The starting design is an 88-residue helical minibinder that lays its first and third helices against GlcG protein. Every structure and binding effect described here is a computed prediction, and nothing has been measured.

Target: MAGKVFRSSVKISRAQARQIVDGAFAMARARDMDPLTAFVMDGGGNMIAAEREDGCAPLRLPVSRGKAFAALGNGASSRTVGERNELRPAFLASVAAAADGQFVPVAGGVLILDLNDEVIGAVGISGASSDEDEQVAIAGIEAAGFKVGTAPD

Starting binder: SFVTGILVFLFSKNPKARAEALQTVIRSLEATRDDPPAQEQLLEMAFRALERYKKEAPDAVKEVLKIAIEEAGDTDIGKKLRKLLGSI

Predicted structure:
């Protein structure tokens, strides 16, 4: 029998994470993209929601998580992280090891910002081209009413 | 959801899906008429999505803008929506 517990703070609710996933997949279906996997994490890198469309290959789950965490852990989109370090493959491999494999520095991972431009989570998408994955990540975040973070000025 | 309806209307090639999506957008705005803060939030969300896609789907963006402008009336968000329409 479970006792009473304190509750963790919530900045992205389960319902909001569902809106993110639904918005990303709606955009993907409207654009007739390959099937996707979406991963939504909070500011601590914890899963809030993850969903795989029918037919999406199973490796896309850890890839989508790795895109999200590459963004969250570095404060810029996974595209930006990859582009800033394109000449440093040994460094990127070291970061991937430090992140226990949760590091995929290519397009498709995007930060979720609140209205004060603070990072409250990240979305990772995998299944189509990296550019397409990023586009639907952005659409999903906006569908839930959050601001999108890619690179600060 | 409301923004999902906008996105399907902007990008789907299926006429039935587009029509259903637009009705969802319209019904959402109608459902918030007696809750001005909630409607303002929907209209701000619409503004951000329509601004992002105005070059990719300009005619569909204009259609949604006209609906949102009619609903917003003479408000601050209504002024932003009219300015966006004029930029297209």
């Amino acid at each position: 029998m479970a006792g009473k517990v304190f509750r963790s703070s919530v900045k992205i609710s389960r319902a909001q994470a569902r809106q993110i996933v639904d918005g990303a997949f709606a955009m993907a279906r409207a654009r007739d993209m390959d099937p996707l996997t979406a991963f939504v994490m909070d500011g601590g890198g914890n899963m809030i929601a993850a969903e795989r469309e029918d037919g999406c290959a199973p490796l896309r789950l850890p890839v989508s998580r790795g895109k999200a965490f590459a963004a969250l852990g570095n404060g810029a989109s996974s595209r930006t992280v990859g582009e800033r370090n394109e000449l440093r493959p040994a460094f990127l491999a070291s970061v991937a090891a430090a992140a226990d494999g949760q590091f995929v520095p290519v397009a498709g991972g995007v930060l979720i910002l609140d209205l004060n431009d603070e990072v409250i989570g990240a979305v990772g998408i995998s299944g189509a081209s990296s550019d397409e994955d990023e586009q639907v990540a952005i659409a999903g975040i906006e569908a839930a009413g959050f601001k999108v973070g890619t690179a600060p000025d | 959801s409301f923004v999902t309806g906008i996105l399907v209307f902007l990008f789907s090639k299926n006429p039935k899906a587009r029509a259903e999506a637009l009705q969802t957008v319209i019904r959402s705005l109608e459902a918030t008429r007696d809750d001005p803060p909630a409607q303002e939030q929907l209209l701000e969300m619409a503004f951000r999505a329509l601004e992002r896609y105005k070059k990719e789907a300009p005619d569909a963006v204009k259609e949604v803008l006209k609906i949102a402008i009619e609903e917003a009336g003479d408000t601050d968000i209504g002024k932003k929506l009219r300015k966006l329409l004029g930029s297209i």

The binder's first helix supplies a nonpolar face: Val3 rests on the target's Glu142 and Ala143, Leu7 on its Ala139, and Phe11 on its Met27. On the third helix, Met45 lies against the target's Gly145, Arg48 hydrogen-bonds to that glycine's backbone, and Tyr53 meets the target's Met27. Two salt bridges join binder Arg52 to target Glu142 and binder Glu56 to target Arg31. Each variant edits the best binder so far, called the template.

The first variant combines Thr4Arg and Arg52Lys. Thr4 only grazes the target's Gly23, Ala26 and Ala143, while Arg52 leans on its Ile138 and pairs with its Glu142. Predicted affinity worsens. The binder has no reliable placement, so contacts cannot show which edit is responsible.

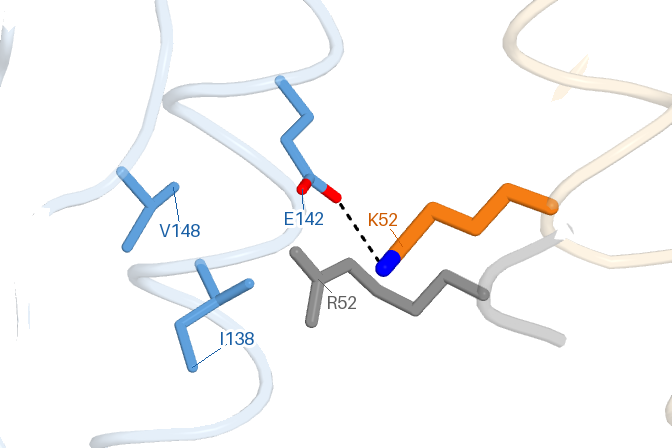
Arg52Lys near target Ile138, Glu142 and Val148, with the old side chain gray, the new one orange and target residues blue. Here and below, any dashes link polar atoms that lie close in one sampled model; a bond that most other predictions lack is treated as absent in the text.

Arg52Leu and Glu56Trp put nonpolar side chains where the binder pairs with the target's Glu142 and Arg31. This variant's computed affinity seems lower than the template's. No dependable pose emerges, but losing both salt bridges is a plausible cause.

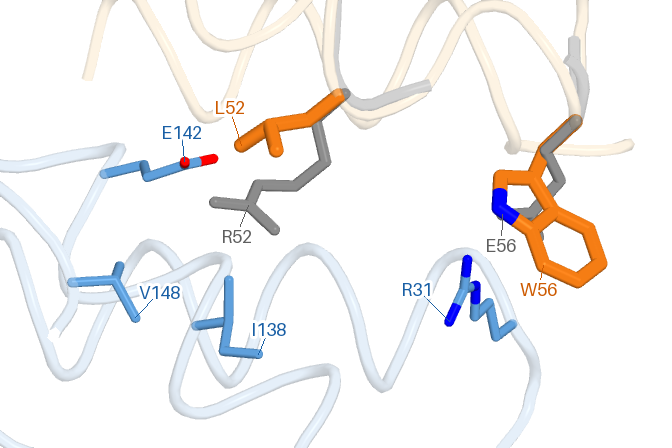
Arg52Leu and Glu56Trp overlaid on the template's pose, near target Arg31 and Glu142.

Next come Thr4Ile, Val8Ile and Ser28Glu. Thr4 and Val8 both brush the target around Ala26, and Ser28, on the binder's second helix, has no lasting contact. The binder is expected to hold about as well as the template, which stays. Ile4 now sits against the target's Asp22, Gly23 and Ala26, while Ile8 and Glu28 have no steady partners. Added contact does not always pay.

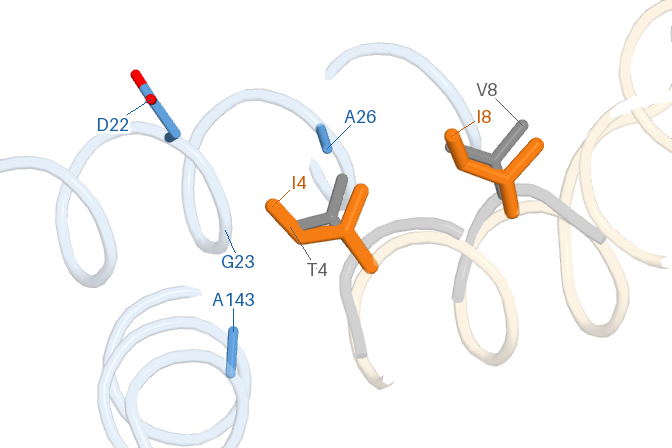
Thr4Ile and Val8Ile near target Asp22, Gly23, Ala26 and Ala143.

Met45Phe and Glu56Tyr place aromatic rings at the positions facing the target's Gly145 and Arg31. Modelled affinity drops, and the binder's position becomes uncertain. A rigid ring may fit the loop less well than flexible methionine, or the lost charge may matter.

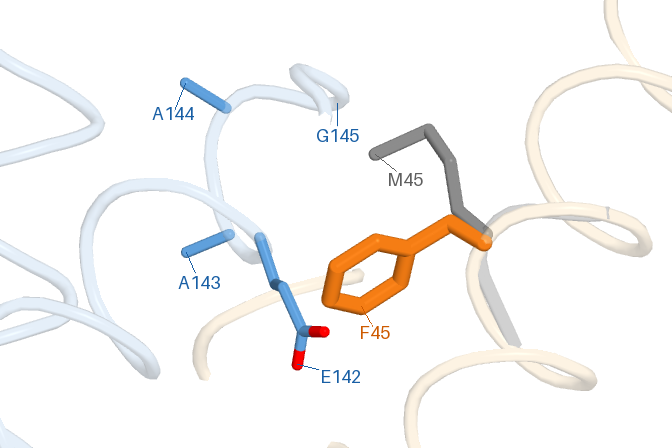
Met45Phe overlaid on the template's pose, near target Glu142 through Gly145.

Val8Ile, Tyr53Arg and Ala68Leu arrive together. Val8 skims the target's Ala26, Tyr53 rests on its Met27, and Ala68, on the binder's fourth helix, has no steady contact. Predicted affinity is far higher, and this variant becomes the template. Arg53 forms a salt bridge with the target's Glu142, Ile8 lightly touches its Met27 and Ala30, and Leu68 stays off the interface.

Their neighbours shift too. Leu7 gains the target's Met27 and Val3 loses its Ala143, while Arg52 trades close packing on its Glu142 for Val148 but keeps the salt bridge. A second arginine on that glutamate is an appealing explanation, though these three edits share the credit.

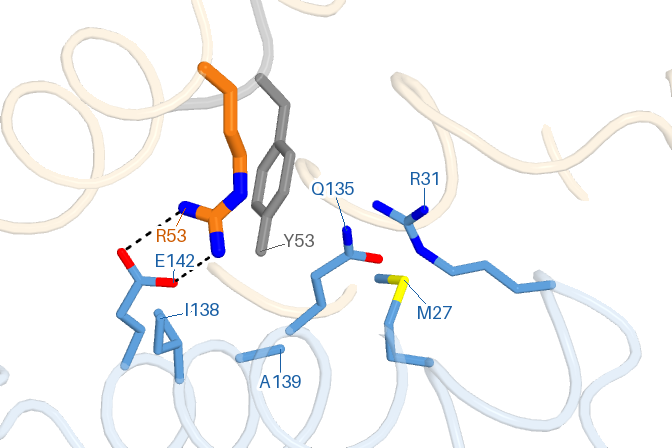
Tyr53Arg near target Met27, Ile138, Ala139 and Glu142.

Thr4Val, Arg48Trp and Arg53Asn alter the lightly touching threonine, an arginine now lying along the target's Lys147, and the new partner of its Glu142. With these edits, the model suggests a far weaker binder, without a settled pose. Short, neutral asparagine cannot keep the salt bridge, and the bulky tryptophan may add to the cost.

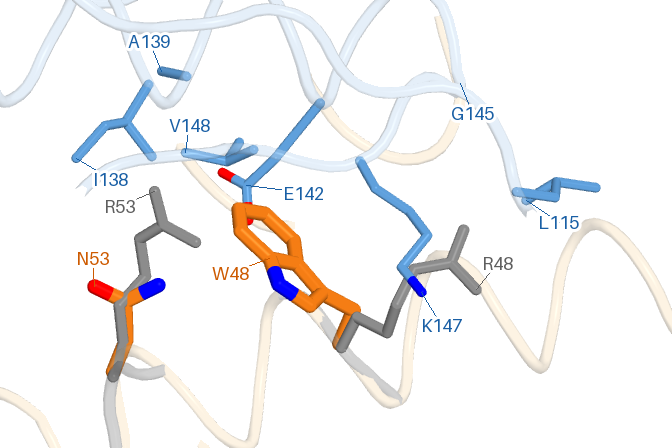
Arg48Trp and Arg53Asn overlaid on the template's pose, near target Glu142, Gly145 and Lys147.

Phe11Ala and Arg53Ser shorten the ring covering the target's Met27 and Arg31 and the arginine paired with its Glu142. Computed affinity falls sharply. No trustworthy pose remains, perhaps because a nonpolar contact and a charge pair disappear at once.

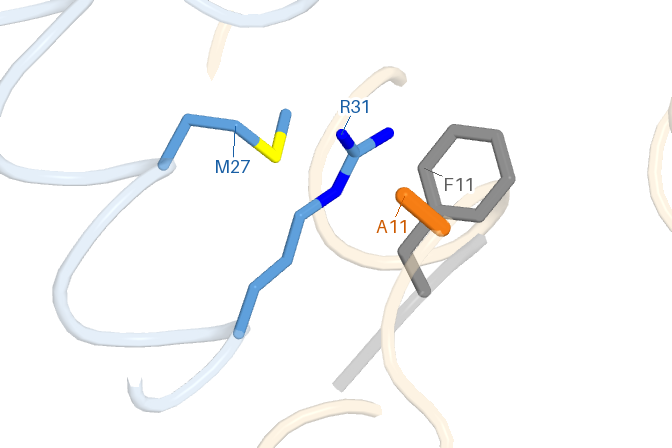
Phe11Ala near target Met27 and Arg31.

Arg48Glu reverses the charge beside the target's Lys147, and Arg52Lys replaces the side chain spanning its Ile138, Val148 and Glu142. The variant's predicted affinity is far below the template's. Glu48 finds no lasting partner despite the nearby lysine. Lys52 keeps the salt bridge but loses the packing, which suggests that the arginines offer reach and surface as well as charge.

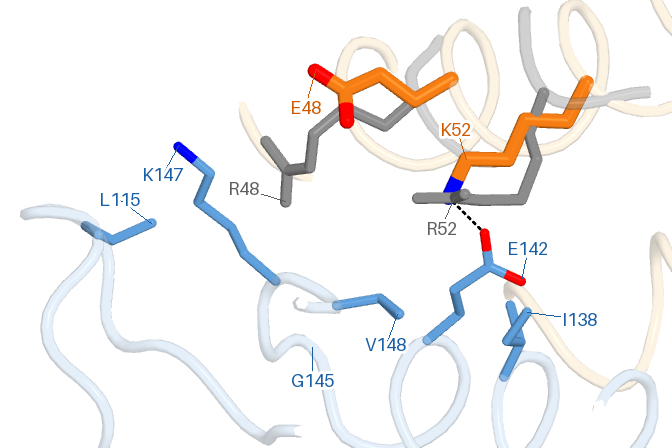
Arg52Lys and Arg48Glu near target Ile138, Glu142, Lys147 and Val148.

Lys66Arg changes a fourth-helix residue with no steady hold on the target. The modelled binder is probably no different in strength, and the template stays. Arg66 keeps the same charge and also sits off the interface, which likely explains the tie.

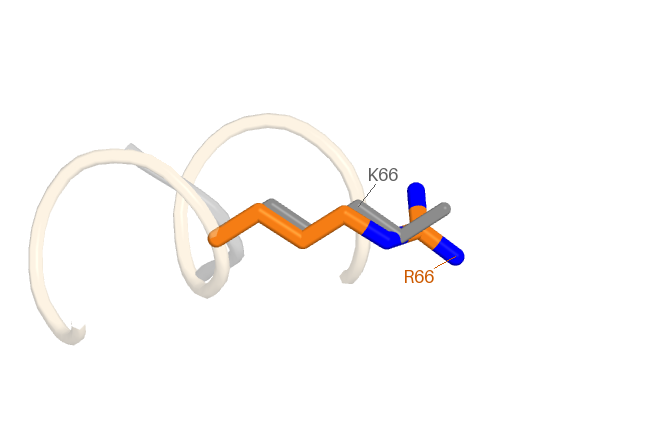
Lys66Arg, with no target residue close enough to draw.

Val3Arg, Ile8Val and Glu56Lys follow. Val3 lies against the target's Glu142, Ile8 grazes its Met27 and Ala30, and Glu56 pairs with its Arg31. Predicted affinity worsens greatly, and the binder cannot be placed reliably. Arginine may be too large for position 3, and Lys56 would face a like charge, but the effects cannot be separated.

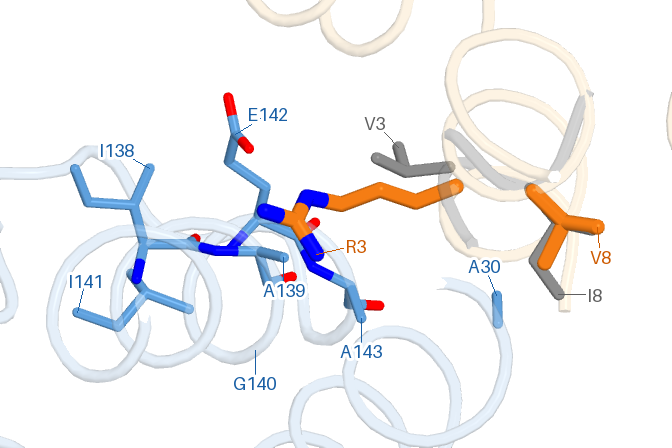
Val3Arg and Ile8Val overlaid on the template's pose, near target Ala30, Glu142 and Ala143.

Thr4Ile returns, now with Gly5Ala. Thr4 still only skims the target's Gly23, Ala26 and Ala143, and Gly5 has no steady contact. Computed affinity is higher, and both edits enter the template. Ile4 nestles among the target's Gly23, Met27, Ala139 and Ala143, while Val3 regains its Ala143 and Ile8 settles on its Ala30. Binder Phe11 and Glu56 both let go of the target's Arg31.

Isoleucine plausibly fills the space over the target's small side chains, and Ala5, though off the interface, may steady the helix. Thr4Ile brought no gain in its earlier combination, so either the setting matters or the alanine does much of the work.

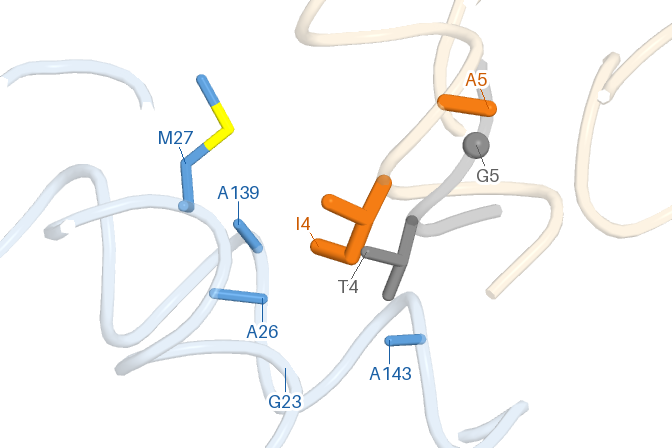
Thr4Ile and Gly5Ala near target Gly23, Met27, Ala139 and Ala143.

Ser1Ile, Ile4Leu and Phe11Tyr change a serine that brushes the target's Ala143, the newly seated isoleucine, and a ring now without a steady partner. The result is expected to bind far more weakly. Ile1 makes no lasting contact, and Tyr11 reaches the target's Met27 and Arg31. Leu4 touches the target's Gly23, Ala26 and Met27 but leaves its Ala139 and Ala143, and Ile8 loses its seat on target Ala30. Position 4 no longer links the two target helices, which may explain the loss.

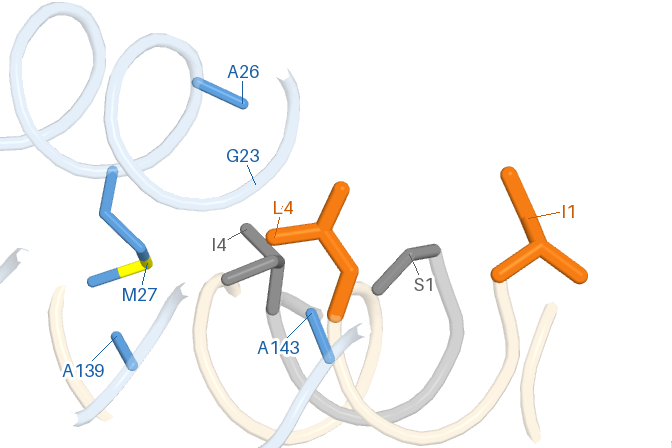
Ile4Leu and Ser1Ile near target Gly23, Ala26, Met27, Ala139 and Ala143.

Ile8Val alone trims one carbon from the side chain resting on the target's Ala30. Modelled affinity declines. Val8 only just reaches the target's Met27 and Ala30, so isoleucine's extra length appears useful in this template.

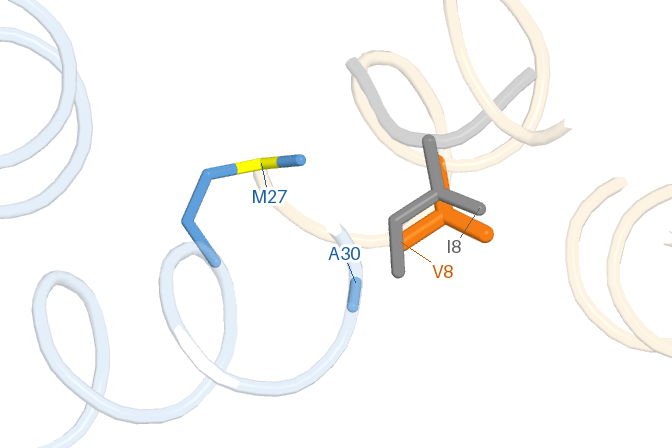
Ile8Val near target Met27 and Ala30.

Ile4Val and Arg52Leu shorten the side chain linking the target helices and the one holding the target's Ile138, Val148 and Glu142. Predicted affinity is much lower than the template's. Val4 keeps only the target's Gly23, Leu52 hardly meets its Glu142, and Arg48 comes off its Lys147. Phe11 regains the target's Met27 and Arg31, apparently too little to offset the lost packing and salt bridge.

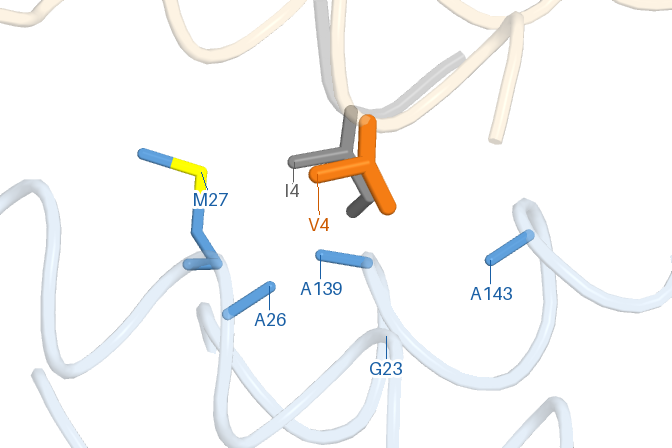
Ile4Val near target Gly23, Met27, Ala139 and Ala143.

Phe11Trp enlarges a ring that has no steady target contact in the template. Carrying it, the binder is predicted to be stronger, and the edit is kept. Trp11 lies across the target's Met27 and Arg31, and Arg48 recovers its hydrogen bond to the target's Gly145 backbone. The larger indole probably spans a gap that phenylalanine leaves open.

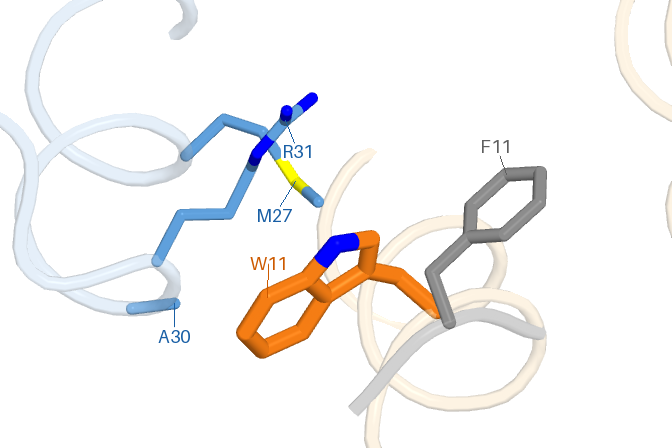
Phe11Trp near target Met27, Ala30 and Arg31.

Arg53Asn, on its own, replaces one of the two arginines paired with the target's Glu142. Computed affinity plunges, and no convincing pose is found. This single edit shows that the prediction depends heavily on Arg53, most likely for its charge and reach.

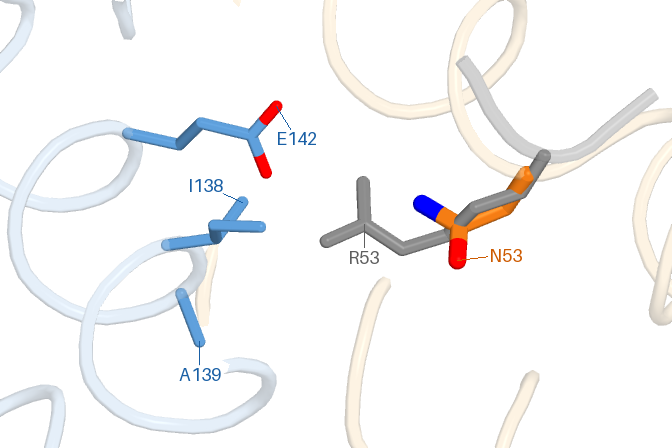
Arg53Asn near target Ile138, Ala139 and Glu142.

The best design carries Thr4Ile, Gly5Ala, Val8Ile, Phe11Trp, Tyr53Arg and Ala68Leu, and is predicted to bind far better than the start.

Final binder: SFVIAILIFLWSKNPKARAEALQTVIRSLEATRDDPPAQEQLLEMAFRALERRKKEAPDAVKEVLKILIEEAGDTDIGKKLRKLLGSI

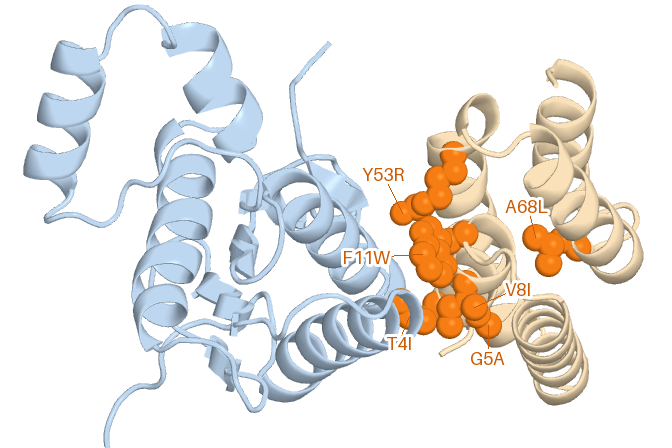
The final complex, with the target pale blue, the binder pale orange and side chains that differ from the start as orange spheres.

Against this target, the predictions favor a closely fitted nonpolar face on the binder's first helix. Isoleucine at position 4 spans the target's Gly23, Ala139 and Ala143, isoleucine at 8 reaches its Met27 and Ala30, and tryptophan at 11 covers its Met27 and Arg31. Binder Val3 and Leu7 complete that face. On the third helix, they favor arginines at 52 and 53 converging on the target's Glu142, with Met45 and Arg48 holding the target around Gly145. The salt bridge from binder Glu56 is absent from the best design.

The clearest things to avoid are asparagine at 53 and valine at 8, each of which lowers predicted affinity alone. Replacing Arg48 or Arg52, putting arginine at 3, or swapping Ile4 for leucine or valine also looks unfavorable, though that evidence comes only from combined edits.